Target, an HTH cro/C1-type domain-containing protein: MFVKPNAFMLLREERLKQRLTQRELAKKMGFNSPQRLANIEYGHGNLTLENALIAAKALNVSSSLFISDKVKQYV

Starting binder, a nanobody (VHH) numbered sequentially along its chain: QVQLVESGGGLVQAGGSLRLSCTASGRTSSLKYMAWFRQAPGKERDRVSAIYTKRNGGWYHDSVKGRFTISRDNAKNTVYLQMNSLKPEDTAVYYCAATSSDDWLSESAYDYWGQGTQVTVSS

Predicted starting complex, target first:
């Protein structure tokens, strides 16, 4: 499992679709500063797997939006 | 100060493939995003795909996911749109666009536009 290379673009699109400011989403993600989220959304910072999961929870969307699932579900 | 030239359009049968090219010249180092838009007759122009110039992977409109692939050759300052499994509803004029802003979503954020290339998909 890994974060999609374009996840930062998908994150920005979903935030704007939900009408959240960067400040509002950063707060929901537990960031101290909206600039940290802005750097991620602009492709300047890395969207780590941990932060991708936090973003999915904050946006109430499936983590599969941001994470590539090449690993089959264990049966 | 940036010129964009598209090529690769044409007539193709449904199920076929085309590859569009967009070559950028001029002050290209400031560009952050490049995108393909399309406009069918009587329709509004829609963003089809977009790519960040400094990273792999692109964004795709839902109607083209799995069929179209955007890519960039940095050495040639060229962006490609590989269009597979083409459908008649893909018929449109395709425009290459570029922006130096962080706003890749809004059509109005794109300062530079090519002249467009016609893609016609017959059944």

The site combines helical residues of the target (F8, M9, R12, E13, L16, Y42) with loop residues (N6, G43). From the binder's CDR1, Y33 rests on M9. In CDR2, Y52 and R55 lie against F8 and G43, with R55 hydrogen-bonding to the G43 backbone. The binder's G58 backbone bonds to N6, and its W59 covers M9 and E13, bonding to the latter. From CDR3, D102 meets Y42 and makes a backbone hydrogen bond with R12, W104 touches M9, and L105 spans R12, E13 and L16.

Every structure and outcome here comes from computer prediction, with no assay behind it. Each round mutates the template, the best design so far, and is compared with it.

## Round 1: positions 55 and 102

With R55→K/D102→G, predicted binding is reduced. The variant has no reliable pose, so its contacts cannot be read. Lysine keeps the charge but lacks arginine's flat, hydrogen-bonding guanidinium group, while glycine removes the side chain that meets the target's Y42. Either change could be responsible.

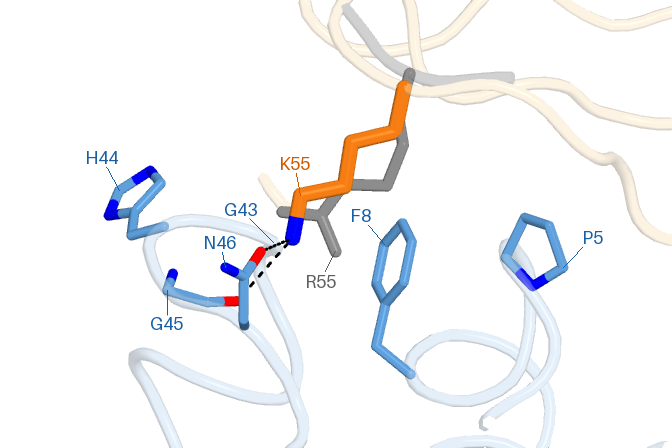
R55→K beside target P5, F8, G43, H44, G45 and N46, with the old side chain gray, the new one orange and target residues blue. In every panel, a dashed line is a polar contact in that particular model; the text counts only contacts that most of the models share.

## Round 2: position 102

D102→Y leaves predicted binding essentially unchanged. Tyrosine keeps the contact with the target's Y42 and trades the backbone bond to R12 for packing and a hydrogen bond at H44. The binder's R55 also gains a bond to the target's G45 backbone. Gains and losses appear to cancel, and the starting design remains the template.

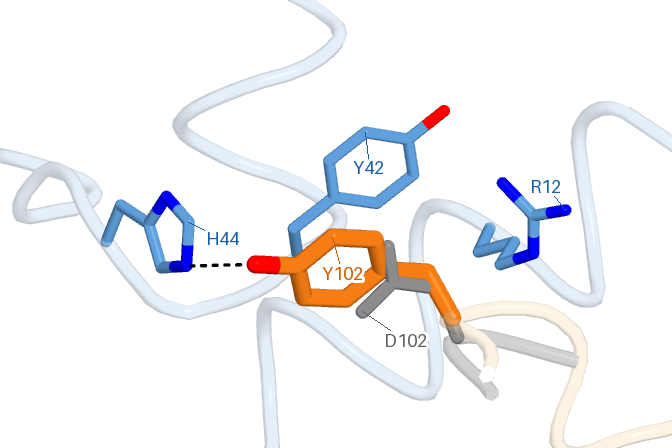
D102→Y with target R12, Y42 and H44.

## Round 3: position 55

R55→Y underperforms in silico, and the model cannot place the variant with confidence. This single mutation shows that arginine matters. A rigid ring probably struggles to combine packing on the target's F8 with a hydrogen bond to the G43 backbone.

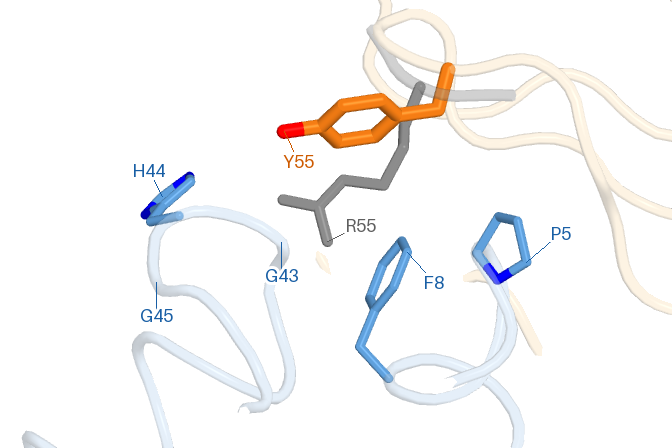
R55→Y laid onto the earlier design's pose, with target P5, F8, G43, H44 and G45.

## Round 4: position 33

Y33→R scores far below the template, with no dependable pose. The original CDR1 ring lies against the target's M9, and a charged, flexible side chain is plausibly a poor partner for that nonpolar surface.

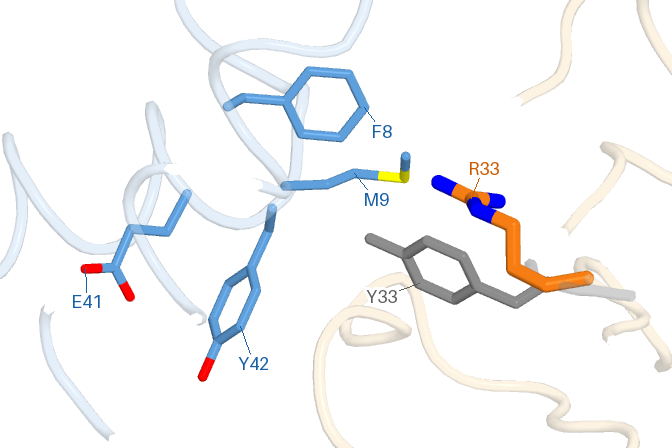
Y33→R near target F8, M9, E41 and Y42.

## Round 5: positions 52 and 57

Predicted binding is greatly improved by Y52→H/G57→A, which becomes the template. Histidine stays on the target's F8 but gives up G43. Where glycine only grazed N6, alanine's methyl group sits against both N6 and F8, perhaps filling a small gap.

Other contacts shift too. The binder's I51 reaches the target's V75, D103 forms a salt bridge with R12, and D102 exchanges its R12 bond for one to H44, while L105 leaves E13. Neither mutation can be credited alone.

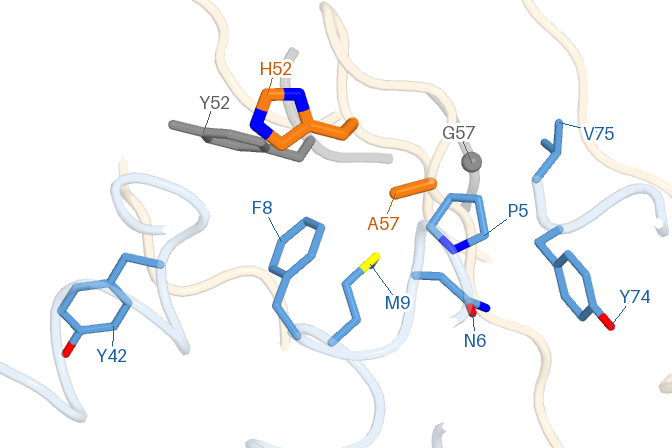
Y52→H/G57→A with target P5, N6, F8, M9, Y42, Y74 and V75.

## Round 6: positions 51 and 103

I51→R/D103→P scores below the template. Arginine loses isoleucine's contact with the target's V75 and finds no stable replacement. Proline cannot keep the salt bridge to R12, and the binder's L105 also slips off that residue.

The binder's Y33 gains a bond to the target's Y42 backbone, and its D62 pairs with K17 but approaches the like-charged E13. These additions apparently fail to offset the losses.

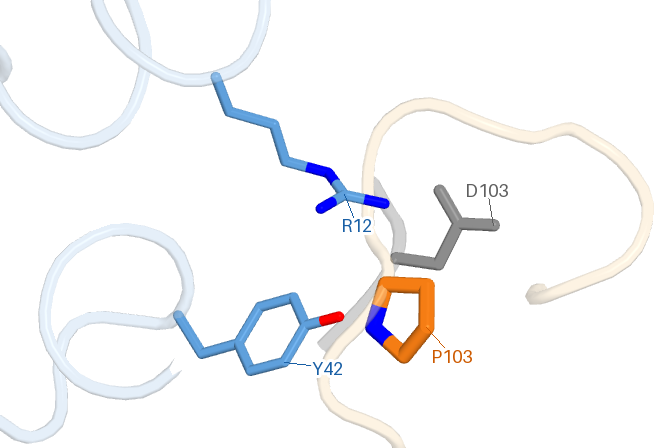
D103→P with target R12 and Y42.

## Round 7: position 55

R55→G sharply reduces predicted binding and leaves the pose uncertain. Glycine offers no side chain to cover the target's F8 or bond to the G43 backbone, and it may loosen CDR2 as well.

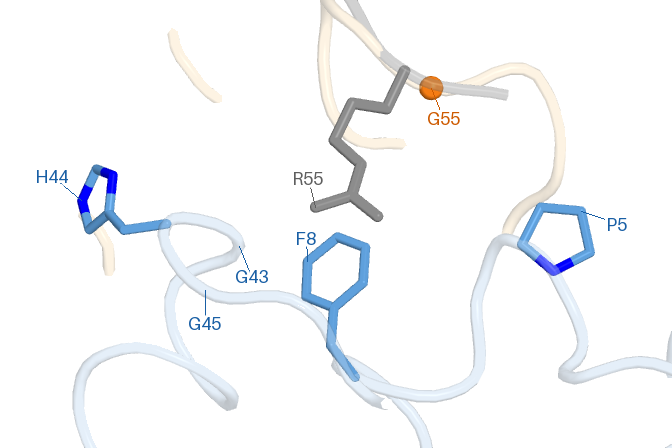
R55→G beside target P5, F8, G43, H44 and G45.

## Round 8: positions 52 and 102

The H52→F/D102→G variant underperforms in silico. Phenylalanine keeps the target's F8 and adds G43, but glycine loses the H44 bond and only brushes R12 and Y42. The binder's R55 comes off F8 and its I51 off V75, although W104 and L105 gain E13. Removing the side chain at 102 is a plausible cost, but the ring at 52 may share the blame.

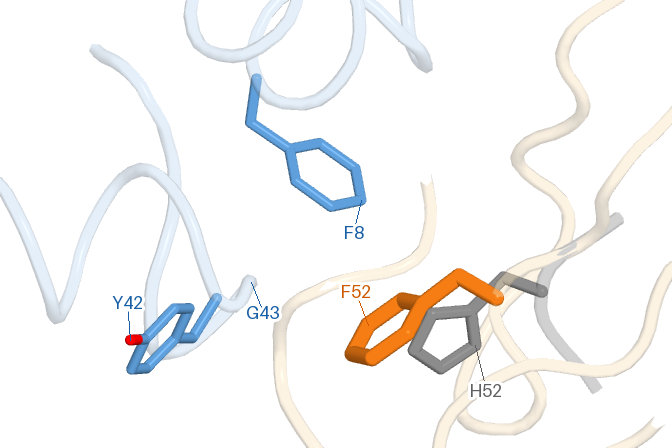
H52→F with target F8, Y42 and G43.

## Round 9: position 102

D102→Y outperforms the template in silico and is carried forward. Tyrosine lies against the target's Y42, without aspartate's bond to H44. The binder's W104 and L105 gain contact with E13, while the I51 contact with V75 and the D103 salt bridge to R12 disappear.

A broader aromatic surface against Y42 may help, though the contacts do not fully explain the gain. The same mutation is neutral in round 2, so its value appears to depend on the CDR2 changes made since.

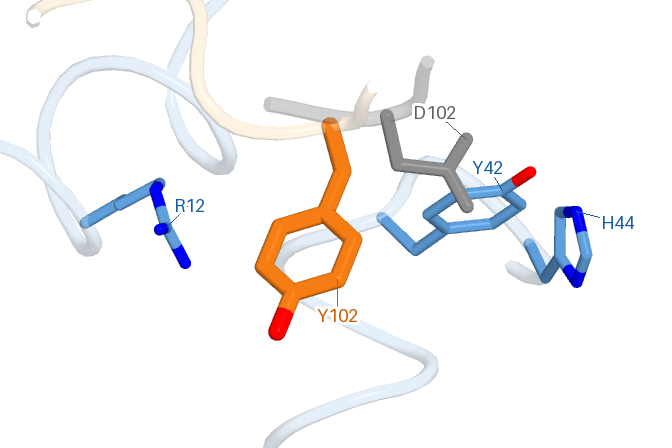
D102→Y near target R12, Y42 and H44.

## Round 10: positions 55 and 57

Predicted binding is reduced by R55→F/A57→G. Phenylalanine still covers the target's F8, but its ring cannot hydrogen-bond to G43. Glycine replaces alanine's packing on N6 and F8 with backbone bonds to N6 and V75. The binder's N56 and S71 also meet the target's C-terminal end, yet these peripheral contacts seem a poor exchange for those lost around F8 and G43.

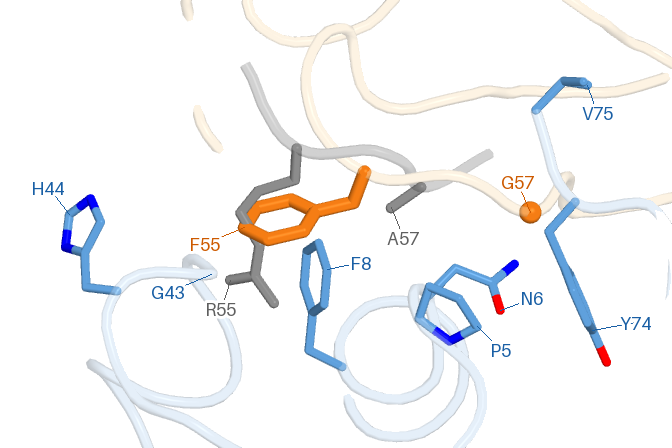
R55→F/A57→G with target P5, N6, F8, G43, H44, Y74 and V75.

## Round 11: positions 53 and 104

T53→L/W104→F scores above the template and replaces it. Position 53 has no persistent target contact before or after. At 104, the smaller ring keeps the target's M9 and shifts from E13 to R12, which the binder's L105 vacates. The binder's H52 gains a hydrogen bond to the Y42 backbone, and its W59 gains packing on M9.

Phenylalanine may let the loops settle more closely, but an indirect contribution from leucine cannot be excluded.

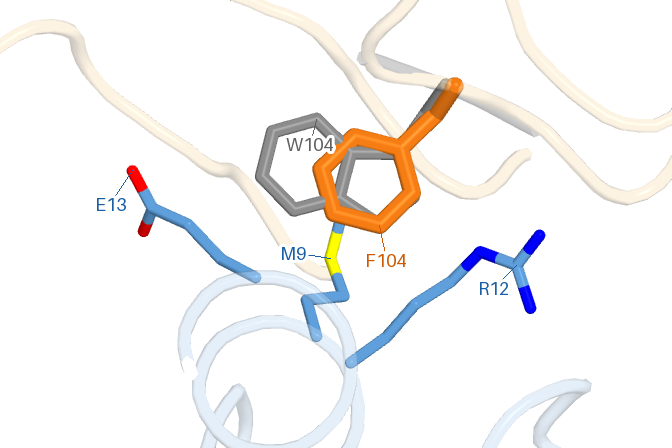
W104→F with target M9, R12 and E13.

## Round 12: positions 102 and 104

Y102→S/F104→L falls far below the template in silico, and no trustworthy pose emerges. In the current template, Y102 lies against the target's Y42 and H44, bonding to the latter, while F104 covers M9 and R12. Losing both rings probably strips CDR3 of much of its contact surface.

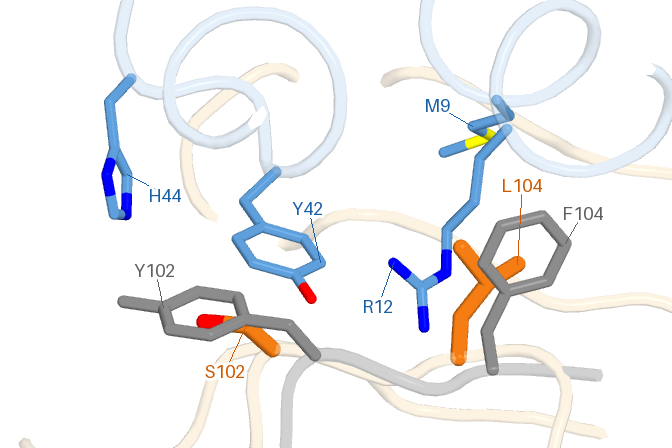
Y102→S/F104→L near target M9, R12, Y42 and H44.

## Round 13: positions 57 and 58

With A57→L/G58→S, predicted binding is greatly reduced. Leucine adds the target's P5 to N6 and F8, serine retains the backbone bond to N6, and the binder's D103 regains its salt bridge with R12. However, the binder's H52 loses its bond to the Y42 backbone. Extra bulk may displace CDR2 even as it adds contacts.

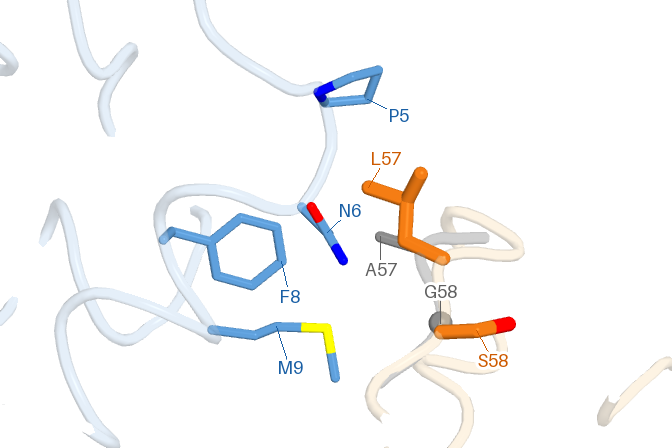
A57→L/G58→S with target P5, N6, F8 and M9.

## Round 14: positions 58 and 103

G58→S/D103→P underperforms by a wide margin in silico. Serine preserves the backbone bond to the target's N6, and position 103 only skims R12 before and after. The binder's R55 gains packing on G43 and its A57 on M9, but H52 again loses the Y42 bond. Serine is common to this round and the previous one, suggesting that position 58 has little room, although proline may also distort CDR3.

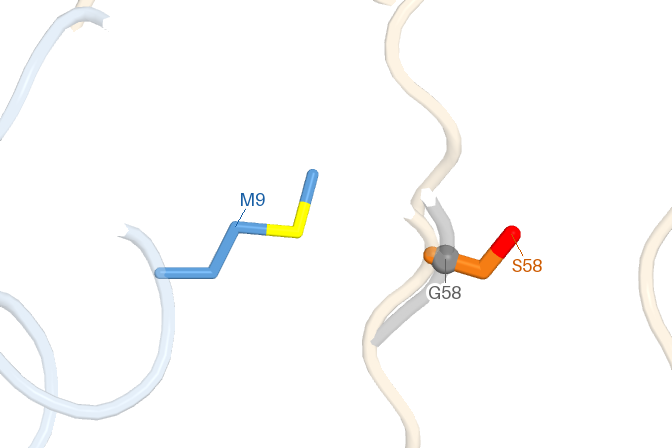
G58→S beside target M9.

## Round 15: positions 52 and 104

H52→L/F104→Y scores far below the template. Leucine still touches the target's F8 but cannot hydrogen-bond to the Y42 backbone, which bonds to the binder's Y33 instead. Tyrosine keeps phenylalanine's partners, M9 and R12, with no new bond for its hydroxyl.

The binder's A57 gains M9, but L105 leaves the target's E13 and the like-charged D62 approaches it. The lost histidine bond and an unpaired hydroxyl are both possible costs.

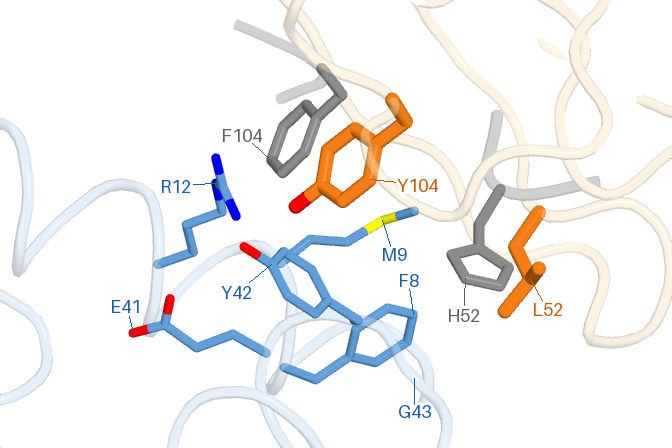
H52→L/F104→Y with target F8, M9, R12, E41, Y42 and G43.

## Round 16: positions 55 and 58

Predicted binding is strongly reduced by R55→P/G58→A. Proline forfeits both the packing on the target's F8 and the bond to G43, which it now only grazes. Alanine keeps the backbone bond to N6. The missing arginine contacts offer a ready explanation, though a methyl group at 58 may add strain.

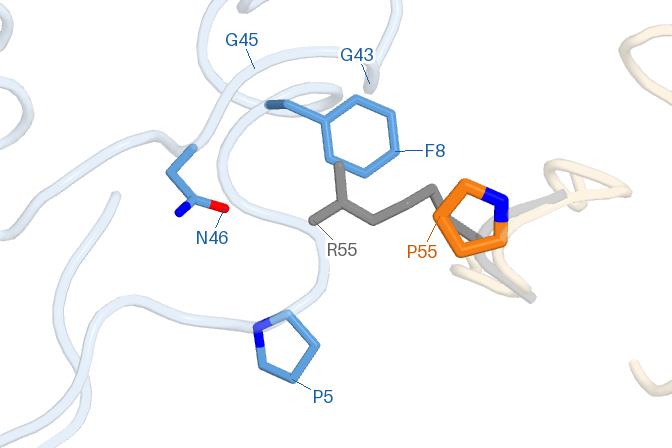
R55→P near target P5, F8, G43, G45 and N46.

## Round 17: positions 59 and 105

W59→I/L105→H underperforms in silico. Isoleucine touches the target's M9, L10 and E13 but lacks the indole NH that bonds to E13. Histidine supplies its own bond to E13 and reaches L16, while the binder's R47 adds a salt bridge to E13 and F104 packs against it. The contacts do not readily explain the decline, although tryptophan's broad face may be hard to replace.

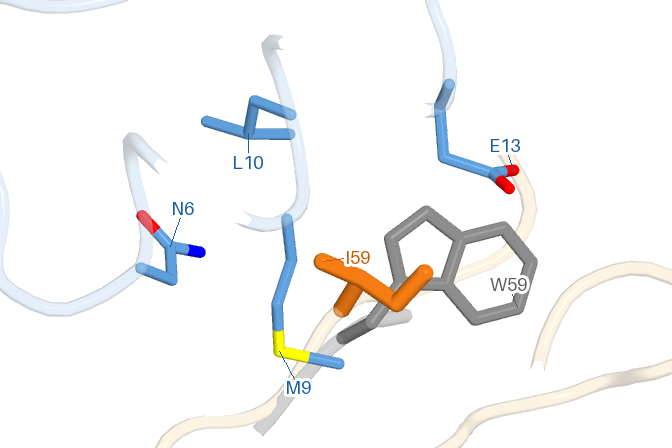
W59→I with target N6, M9, L10 and E13.

## Round 18: positions 55 and 102

R55→W/Y102→I scores far below the template. Tryptophan keeps a hydrogen bond to the target's G43 backbone but loses F8, the reverse of phenylalanine in round 10. Isoleucine meets R12 and Y42 but gives up both packing and bonding at H44. Each replacement seems to do only part of its predecessor's job.

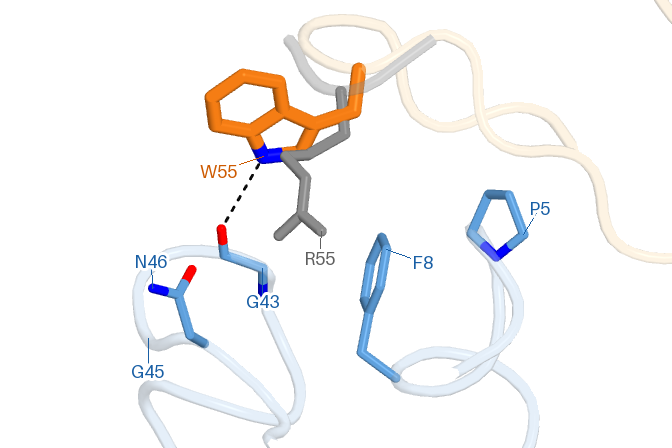
R55→W beside target P5, F8, G43, G45 and N46.

## Round 19: positions 102 and 104

Y102→E/F104→I greatly reduces predicted binding, and the variant cannot be placed reliably. As in round 12, two rings go at once. Glutamate and isoleucine probably cannot reproduce their flat surfaces against the target's Y42, H44, M9 and R12.

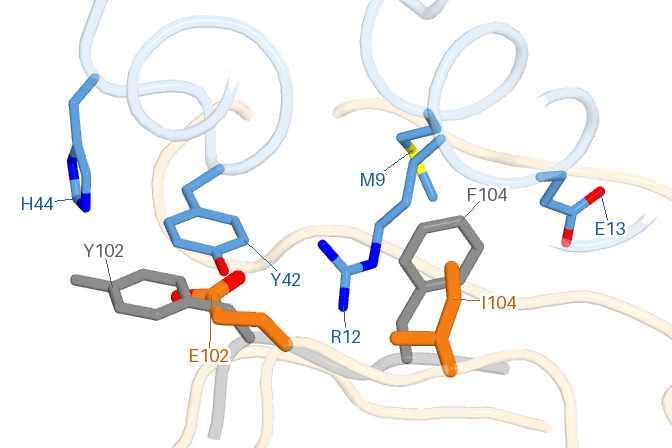
Y102→E/F104→I with target M9, R12, E13, Y42 and H44.

## What the target asks of a binder

The best design is the template from round 11, carrying Y52→H/T53→L/G57→A/D102→Y/W104→F. It has a confidently predicted interface and scores far above the starting nanobody.

Final sequence: QVQLVESGGGLVQAGGSLRLSCTASGRTSSLKYMAWFRQAPGKERDRVSAIHLKRNAGWYHDSVKGRFTISRDNAKNTVYLQMNSLKPEDTAVYYCAATSSYDFLSESAYDYWGQGTQVTVSS

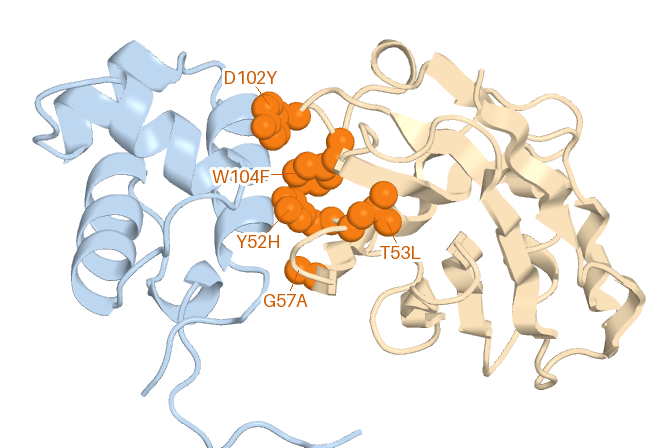
The whole final complex, with the target pale blue, the binder pale orange and side chains that differ from the start as orange spheres.

Around the target's F8, the predictions favor binder side chains that both pack and hydrogen-bond to backbone: histidine at 52 for Y42, and arginine at 55 for G43. Every variant that replaces R55 scores below its template. Beside the target's N6, they favor small residues, alanine at 57 and glycine at 58, although neither is tested alone.

Over the target's M9, they favor aromatic rings from the binder: Y33, F104, and W59, which also bonds to E13 beside the binder's L105. Against the target's Y42 and H44, tyrosine at 102 is preferred once CDR2 carries H52 and A57.

The predictions argue against arginine at 33, any added side chain at 58, and removal of both rings at 102 and 104. Extra salt bridges or peripheral contacts do not rescue the variants that disturb these central positions.